The target is an XRE family transcriptional regulator from Alphaproteobacteria.

Target sequence: MAKLAVTASGGNVFADLGLADAEGQHVKAGLVSKLAEVIADRGLSQTAAAKLTGISQPDLSKVLRGRFRDFSEARLMRALAALDSEVEITVRHDGREIGDPIRVRASA

Starting binder sequence: GPPVLPFPAPDGPAGRAYNEVLEEAAIALAFQALVRFPGLSSEEARRLVEIKVAGDLDHPEFRDRIDELFPEAPELRRRIREARAAYREAQR

A model of the two together, with the target as the first chain:
Amino acid sequence: MAKLAVTASGGNVFADLGLADAEGQHVKAGLVSKLAEVIADRGLSQTAAAKLTGISQPDLSKVLRGRFRDFSEARLMRALAALDSEVEITVRHDGREIGDPIRVRASA
Amino acid sequence: GPPVLPFPAPDGPAGRAYNEVLEEAAIALAFQALVRFPGLSSEEARRLVEIKVAGDLDHPEFRDRIDELFPEAPELRRRIREARAAYREAQR
């Protein structure tokens, strides 16, 4: 699966479509694109990725095809962490990073 | 013809259900467009999604060419048709 190019400056296709939670869908699209990339880089089948992430294989298939409206950002971040990706959240205020990055861990 | 996303007013359960199906379809198709064509601007991806949604509703000429690009399209088309029929029935 090709990388999602949502970082081209100025574009949020979900906002352009008039969707109610366009910013949330934009973030989820990025997370799903990275999830797909990690699955491919590790050579995982969707069944194997489902086991590792704790997302059922039917749900994972839907998410990877863009059916992620009802998935939370937290579930997607934890799925990445469960595949041994480092997921960190950085907060900036007035152009300055505040504190250390927040690390996301896989569910226990 | 003009590319239009038909998001009717969300009054009543059938209107909300219809809008939710259209939102899910728009999200999935926009994601697929950006994955398949990573050089697209957001406006170009929006236009492809609007054409595909309109094609699912009224434009069979584009169906075969676009269905190859959007593997979710047959299921989403079915759901859109079902939700639209329910909405129209509720308006009678």

All structures and binding changes here are computed predictions, unconfirmed by measurement.

## Round 1: F31A/R46Y

Binder Phe31, in helix 1, packs against target Leu4, Ala29, Val32, Arg65, Gly66 and Phe68. Arg46, in helix 2, rests on target Asp16 and Leu17. Replacing both sharply decreases predicted affinity, and no reliable complex emerges. Losing the well-surrounded ring is a likely cause, though Tyr46 may contribute. The starting design remains the baseline.

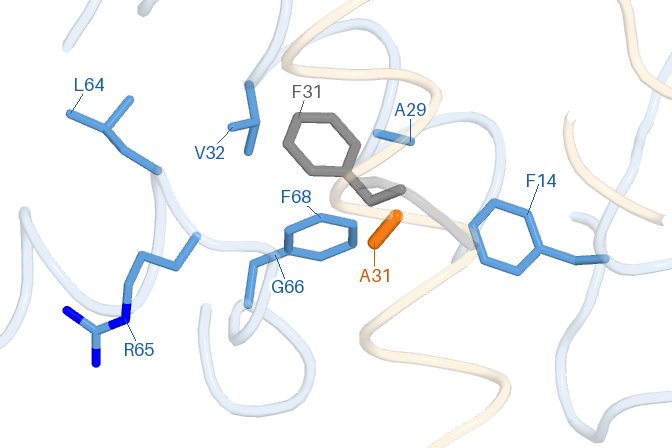
F31A near target Ala29, Val32 and Phe68, with the old side chain gray, the new one orange and target residues blue. In every panel, a dashed line is a polar contact in that particular model; the text follows the consensus of the predictions, so the two can differ.

## Round 2: E24D/L34Q

In binder helix 1, Glu24 forms a salt bridge with target Arg67, and Leu34 contacts target Leu4 and Val13. Predicted affinity is essentially unchanged, so the baseline stays. Asp24 preserves the bridge and Gln34 still meets Val13, suggesting that the lost Leu4 contact is dispensable.

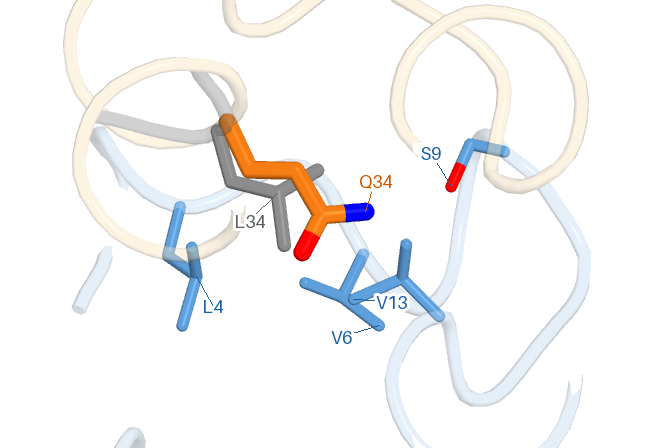
L34Q beside target Leu4 and Val13.

## Round 3: F31L/R79P

This round replaces the binder's Phe31 ring and its Arg79, which sits in helix 4 near the like-charged target Arg67. The variant underperforms badly in silico, with no dependable binding mode. Leucine may underfill the ring's site, but proline could also disrupt helix 4.

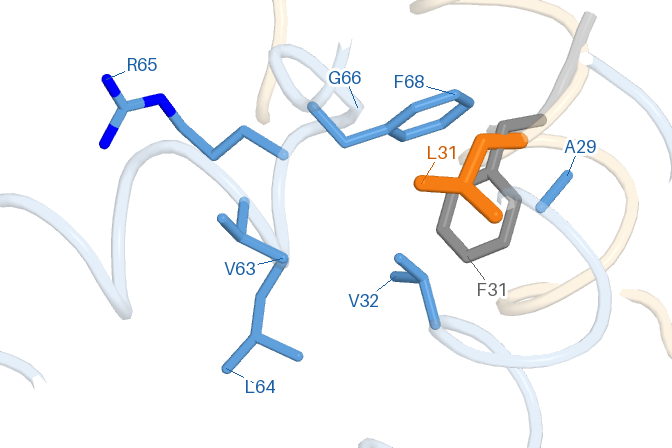
F31L among target Ala29, Val32, Arg65 and Phe68.

## Round 4: E20L/R46A

Binder Glu20, in helix 1, lies against target Arg69, and binder Arg46 against target Asp16 and Leu17. The pair is predicted to improve binding and becomes the baseline. Both positions keep their partners, and backbone hydrogen bonds appear from binder Leu20 to target Arg69 and binder Glu43 to target Asp16. Alanine may let helix 2 settle closer, although neither replacement is tested alone.

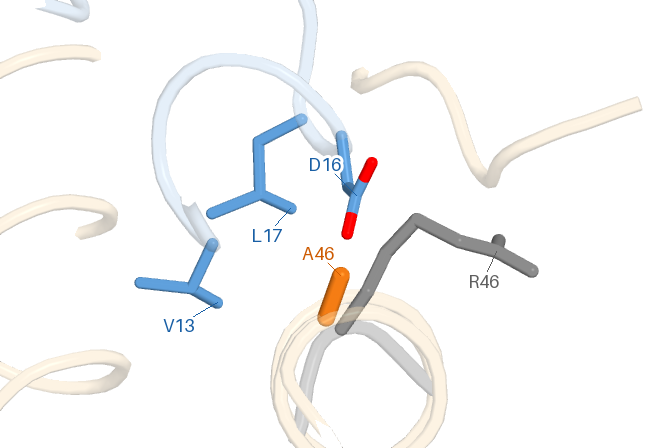
R46A facing target Val13, Asp16 and Leu17.

## Round 5: P38Y/E75L

The binder's loop residue Pro38 grazes target Ala5, while Glu75 in helix 4 pairs with target Arg67. Predicted affinity decreases steeply, and the binder cannot be placed with confidence. Leucine cannot form the salt bridge, and removing proline may loosen the loop; either could be responsible.

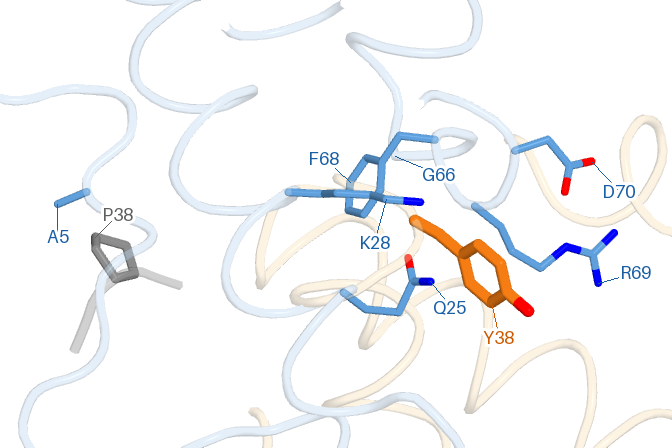
P38Y overlaid on the baseline pose, with target Ala5, Gln25 and Lys28 among the residues drawn.

## Round 6: V35D/K52Y

Binder Val35, in helix 1, touches target Leu4; Lys52, in helix 2, has no stable partner on the target. The variant outperforms the baseline in silico and takes its place. Neither new side chain makes a lasting target contact here, so the gain has no clear explanation.

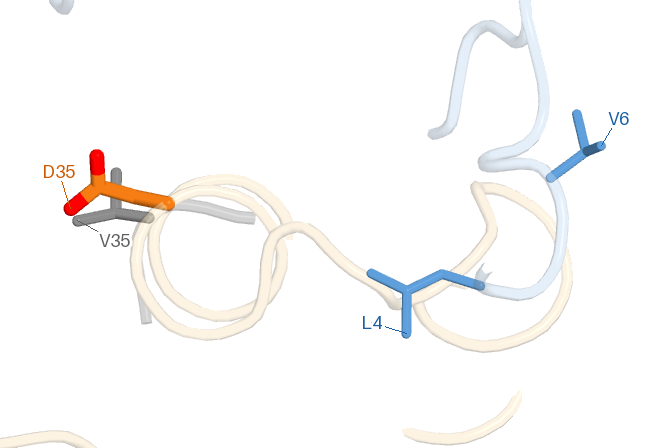
V35D near target Leu4 and Val6.

## Round 7: P6R/E50A

Pro6, in the binder's N-terminal loop, makes no consistent target contact, and Glu50 in helix 2 only brushes target Leu17. Predicted affinity increases, and both replacements carry forward. Their own contacts are unchanged, but binder Val4 now packs on target Leu17. A freer loop, or one less charge beside that hydrophobic residue, might account for this.

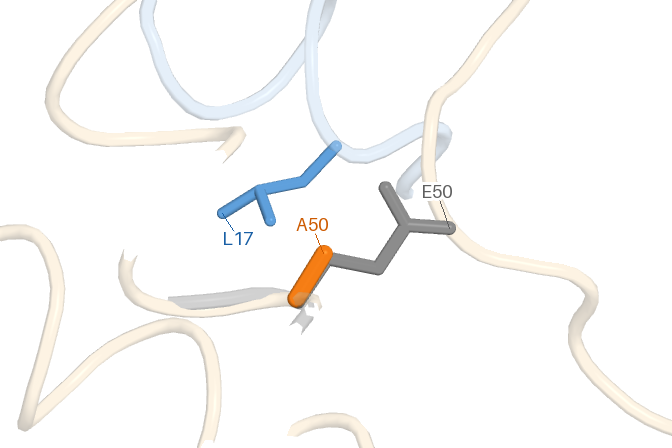
E50A next to target Leu17.

## Round 8: L20W/A46F

Aromatic rings replace binder Leu20, on target Arg69, and binder Ala46, on target Asp16 and Leu17. This is predicted to impair binding severely. Trp20 reaches target Asp70 and Phe46 keeps its partners, yet binder Val4, Ala28 and Ser42 lose contacts with target Leu17, Arg67 and Gly11, respectively. The added bulk probably pries the surfaces apart.

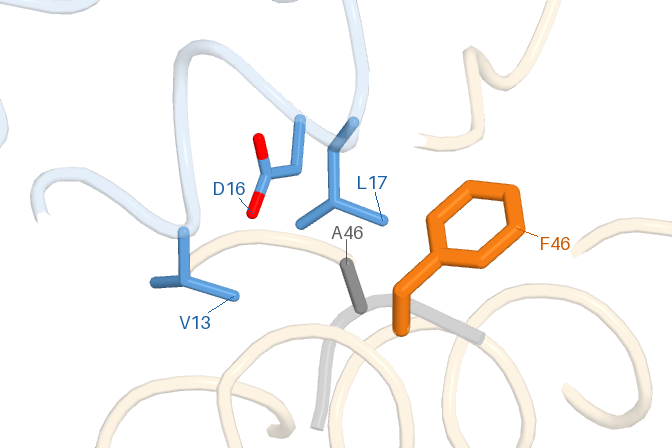
A46F against target Val13, Asp16 and Leu17.

## Round 9: E23R/D67E

Binder Glu23, in helix 1, packs on target Leu19, whereas binder Asp67, in helix 3, has no steady target partner. The variant performs on a par with the baseline in silico and is not kept. Glu67 remains unengaged. Arg23 still covers Leu19, probably with its aliphatic stem, and its proximity to target Arg69 appears tolerated.

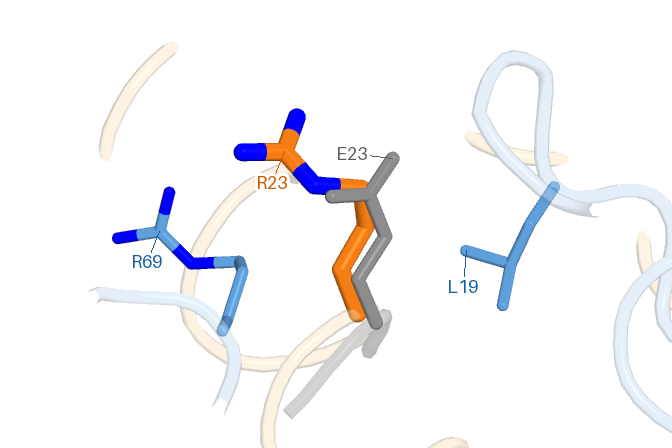
E23R near target Leu19 and Arg69.

## Round 10: L5F/E23D

The binder's loop residue Leu5 packs on target Leu17 and shares a backbone hydrogen bond with it; binder Glu23 contacts target Leu19. A large decrease in predicted affinity follows. The binder shifts, both new residues disengage, and its Val4 and Phe7 lose hold of target Leu17 and Leu19. Phenylalanine may fit the loop poorly, and aspartate may be too short.

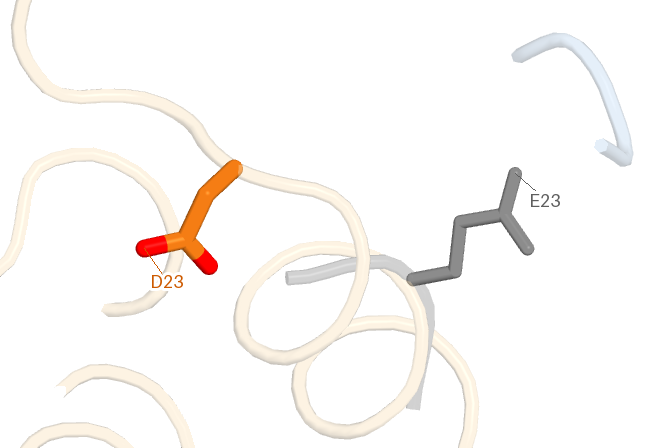
E23D, with the previous binder overlaid on the new pose and no target residue close enough to draw.

## Round 11: E23R/A28V/A33V

In binder helix 1, Glu23 meets target Leu19, Ala28 lies on target Gly66 and Arg67, and Ala33 has no regular target contact. Together the replacements are predicted to improve binding, giving a new baseline. Arg23 retains Leu19, Val28 packs on Arg67 alone, and Val33 stays unengaged. Since E23R brought no gain in round 9, the valines may matter more, though the contacts do not show how.

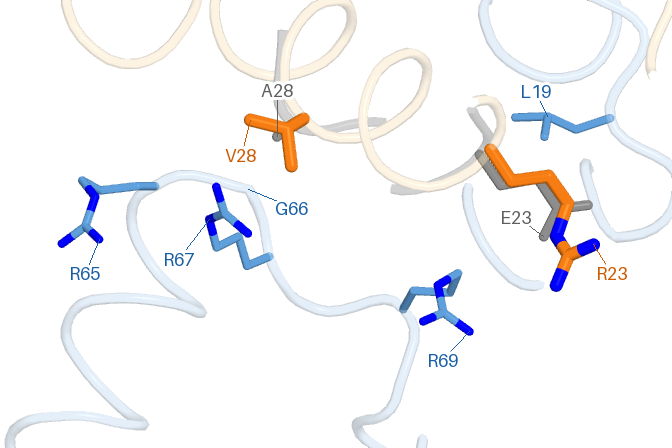
E23R and A28V with target Leu19, Gly66, Arg67 and Arg69.

## Round 12: L20V/E24I/L34Y

Binder Leu20 rests on target Arg69, Glu24 now bridges target Arg67 and Arg69, and Leu34 touches target Val13. The triple replacement underperforms by a wide margin in silico, yielding no trustworthy pose. Removing the acid is a plausible cause, given that aspartate was tolerated, but the other two replacements cannot be excluded.

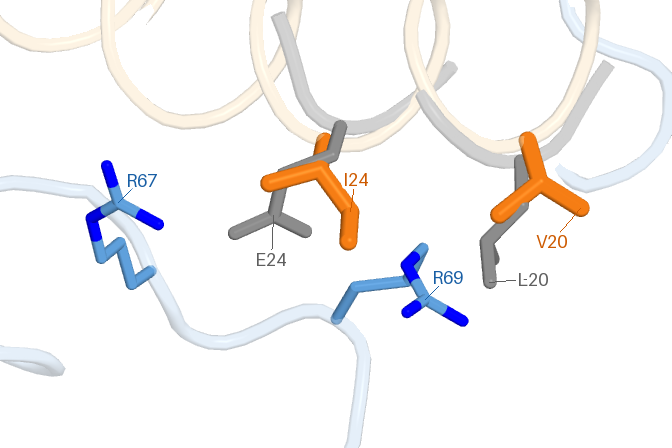
E24I and L20V overlaid on the baseline pose beside target Arg67 and Arg69.

## Round 13: V4T/V28F

Binder Val4 packs on target Leu17 and makes a backbone hydrogen bond to target Asp16, while binder Val28 contacts target Arg67. Predicted affinity decreases. Phe28 spreads across target Arg65, Gly66 and Arg67, but Thr4 disengages and binder Pro3 leaves target Gly18. The weakened loop may cost more than the ring adds.

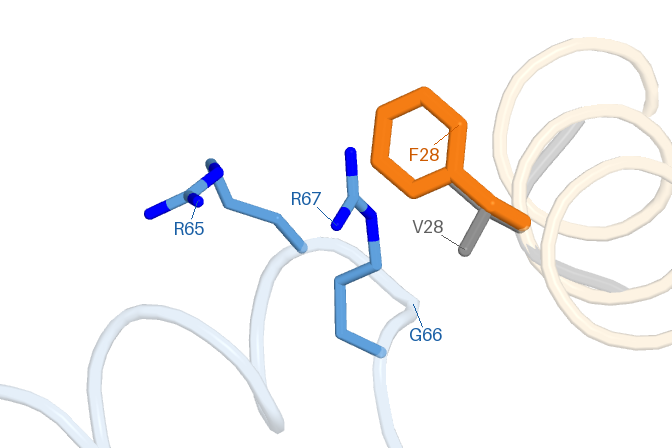
V28F alongside target Arg65, Gly66 and Arg67.

## Round 14: A30G/A46G

Binder Ala30, in helix 1, sits on target Val13 and Phe14, and binder Ala46 on target Asp16 and Leu17. Removing both methyl groups leaves predicted affinity about level, and the baseline stands. The glycines make only glancing contacts, while binder Ala26 picks up target Leu19. Smallness may matter more here than the methyls themselves.

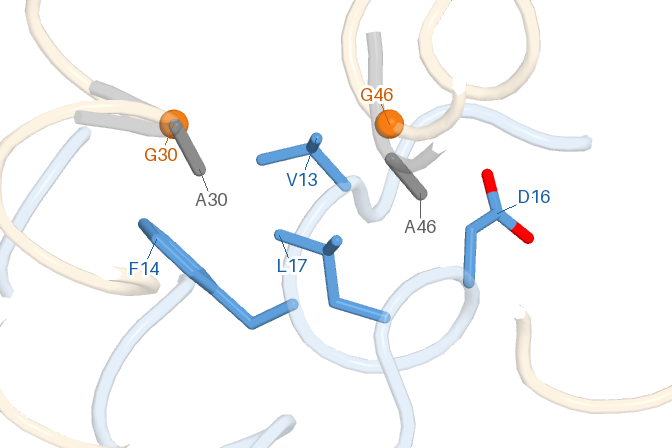
A46G and A30G opposite target Val13, Phe14, Asp16 and Leu17.

## Round 15: V4E/A30L

Binder Val4 holds the loop against target Asp16 and Leu17, and binder Ala30 faces target Val13 and Phe14. The pair is predicted to impair binding greatly, and no convincing complex forms. Glutamate would put an acid near Asp16, while leucine may crowd a site that accepts glycine or alanine.

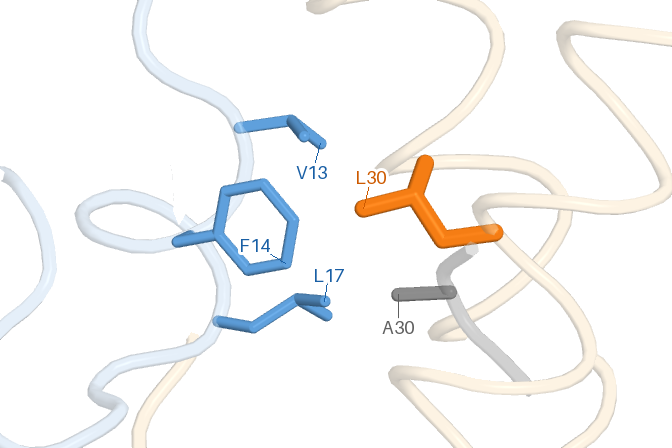
A30L facing target Val13, Phe14 and Leu17.

## Round 16: L5V/A50R

Both binder positions meet target Leu17: Leu5 through packing and a backbone hydrogen bond, Ala50 only lightly. In silico, the variant strongly underperforms. Arg50 packs on Leu17 and hydrogen-bonds to the backbone of target Asp16, but Val5 detaches and binder Pro3, Val4 and Phe7 each lose an interaction. Arginine may displace the loop, or valine may anchor it poorly.

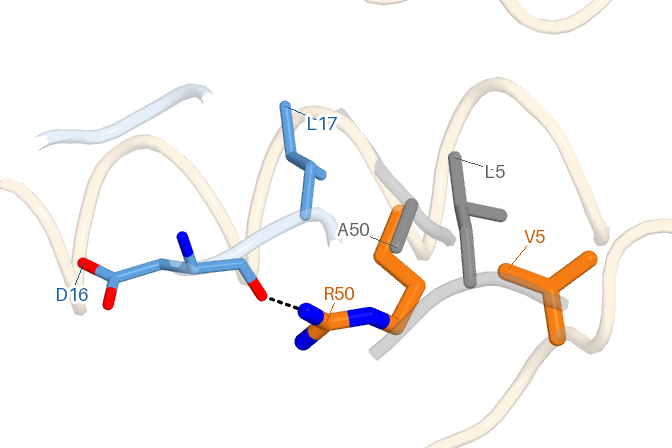
A50R and L5V around target Asp16 and Leu17.

## What the predictions favor

The best design comes from round 11. It carries P6R/E20L/E23R/A28V/A33V/V35D/R46A/E50A/K52Y and far outperforms the starting design in silico.

Final binder sequence: GPPVLRFPAPDGPAGRAYNLVLREAAIVLAFQVLDRFPGLSSEEAARLVAIYVAGDLDHPEFRDRIDELFPEAPELRRRIREARAAYREAQR

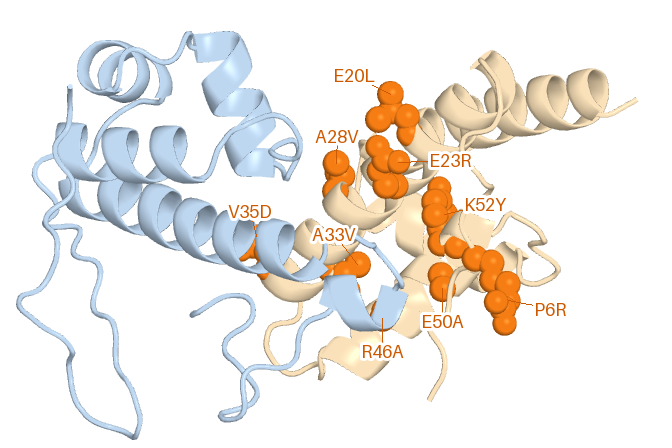
The final complex, with the target pale blue, the binder pale orange and side chains that differ from the start as orange spheres.

Because replacements were made in groups, preferences at single positions are inferences. The predictions favor a hydrophobic core on binder helix 1, with Ile27 against target Phe14, Leu19 and Phe68, and an aromatic Phe31 against target Ala29, Val32 and Phe68. They also favor keeping the binder's Val4, Leu5 and Phe7, which hold its N-terminal loop along target Asp16 to Leu19 through packing and backbone hydrogen bonds.

Binder positions 30 and 46 suit small residues, as does probably 50. Leucine fits at 20, and a long side chain at 23 covers target Leu19. Binder acids complement the target's basic residues: in the final model, Glu24 pairs with Arg67 and Arg69, Glu72 with Arg65 and Arg67, and Asp35 with Lys3.

Avoid shrinking binder Phe31, adding bulk at 30 or 46, or removing the acids at 24 and 75. Above all, avoid disturbing the N-terminal loop: designs that gain contacts elsewhere while loosening it consistently have lower predicted affinity.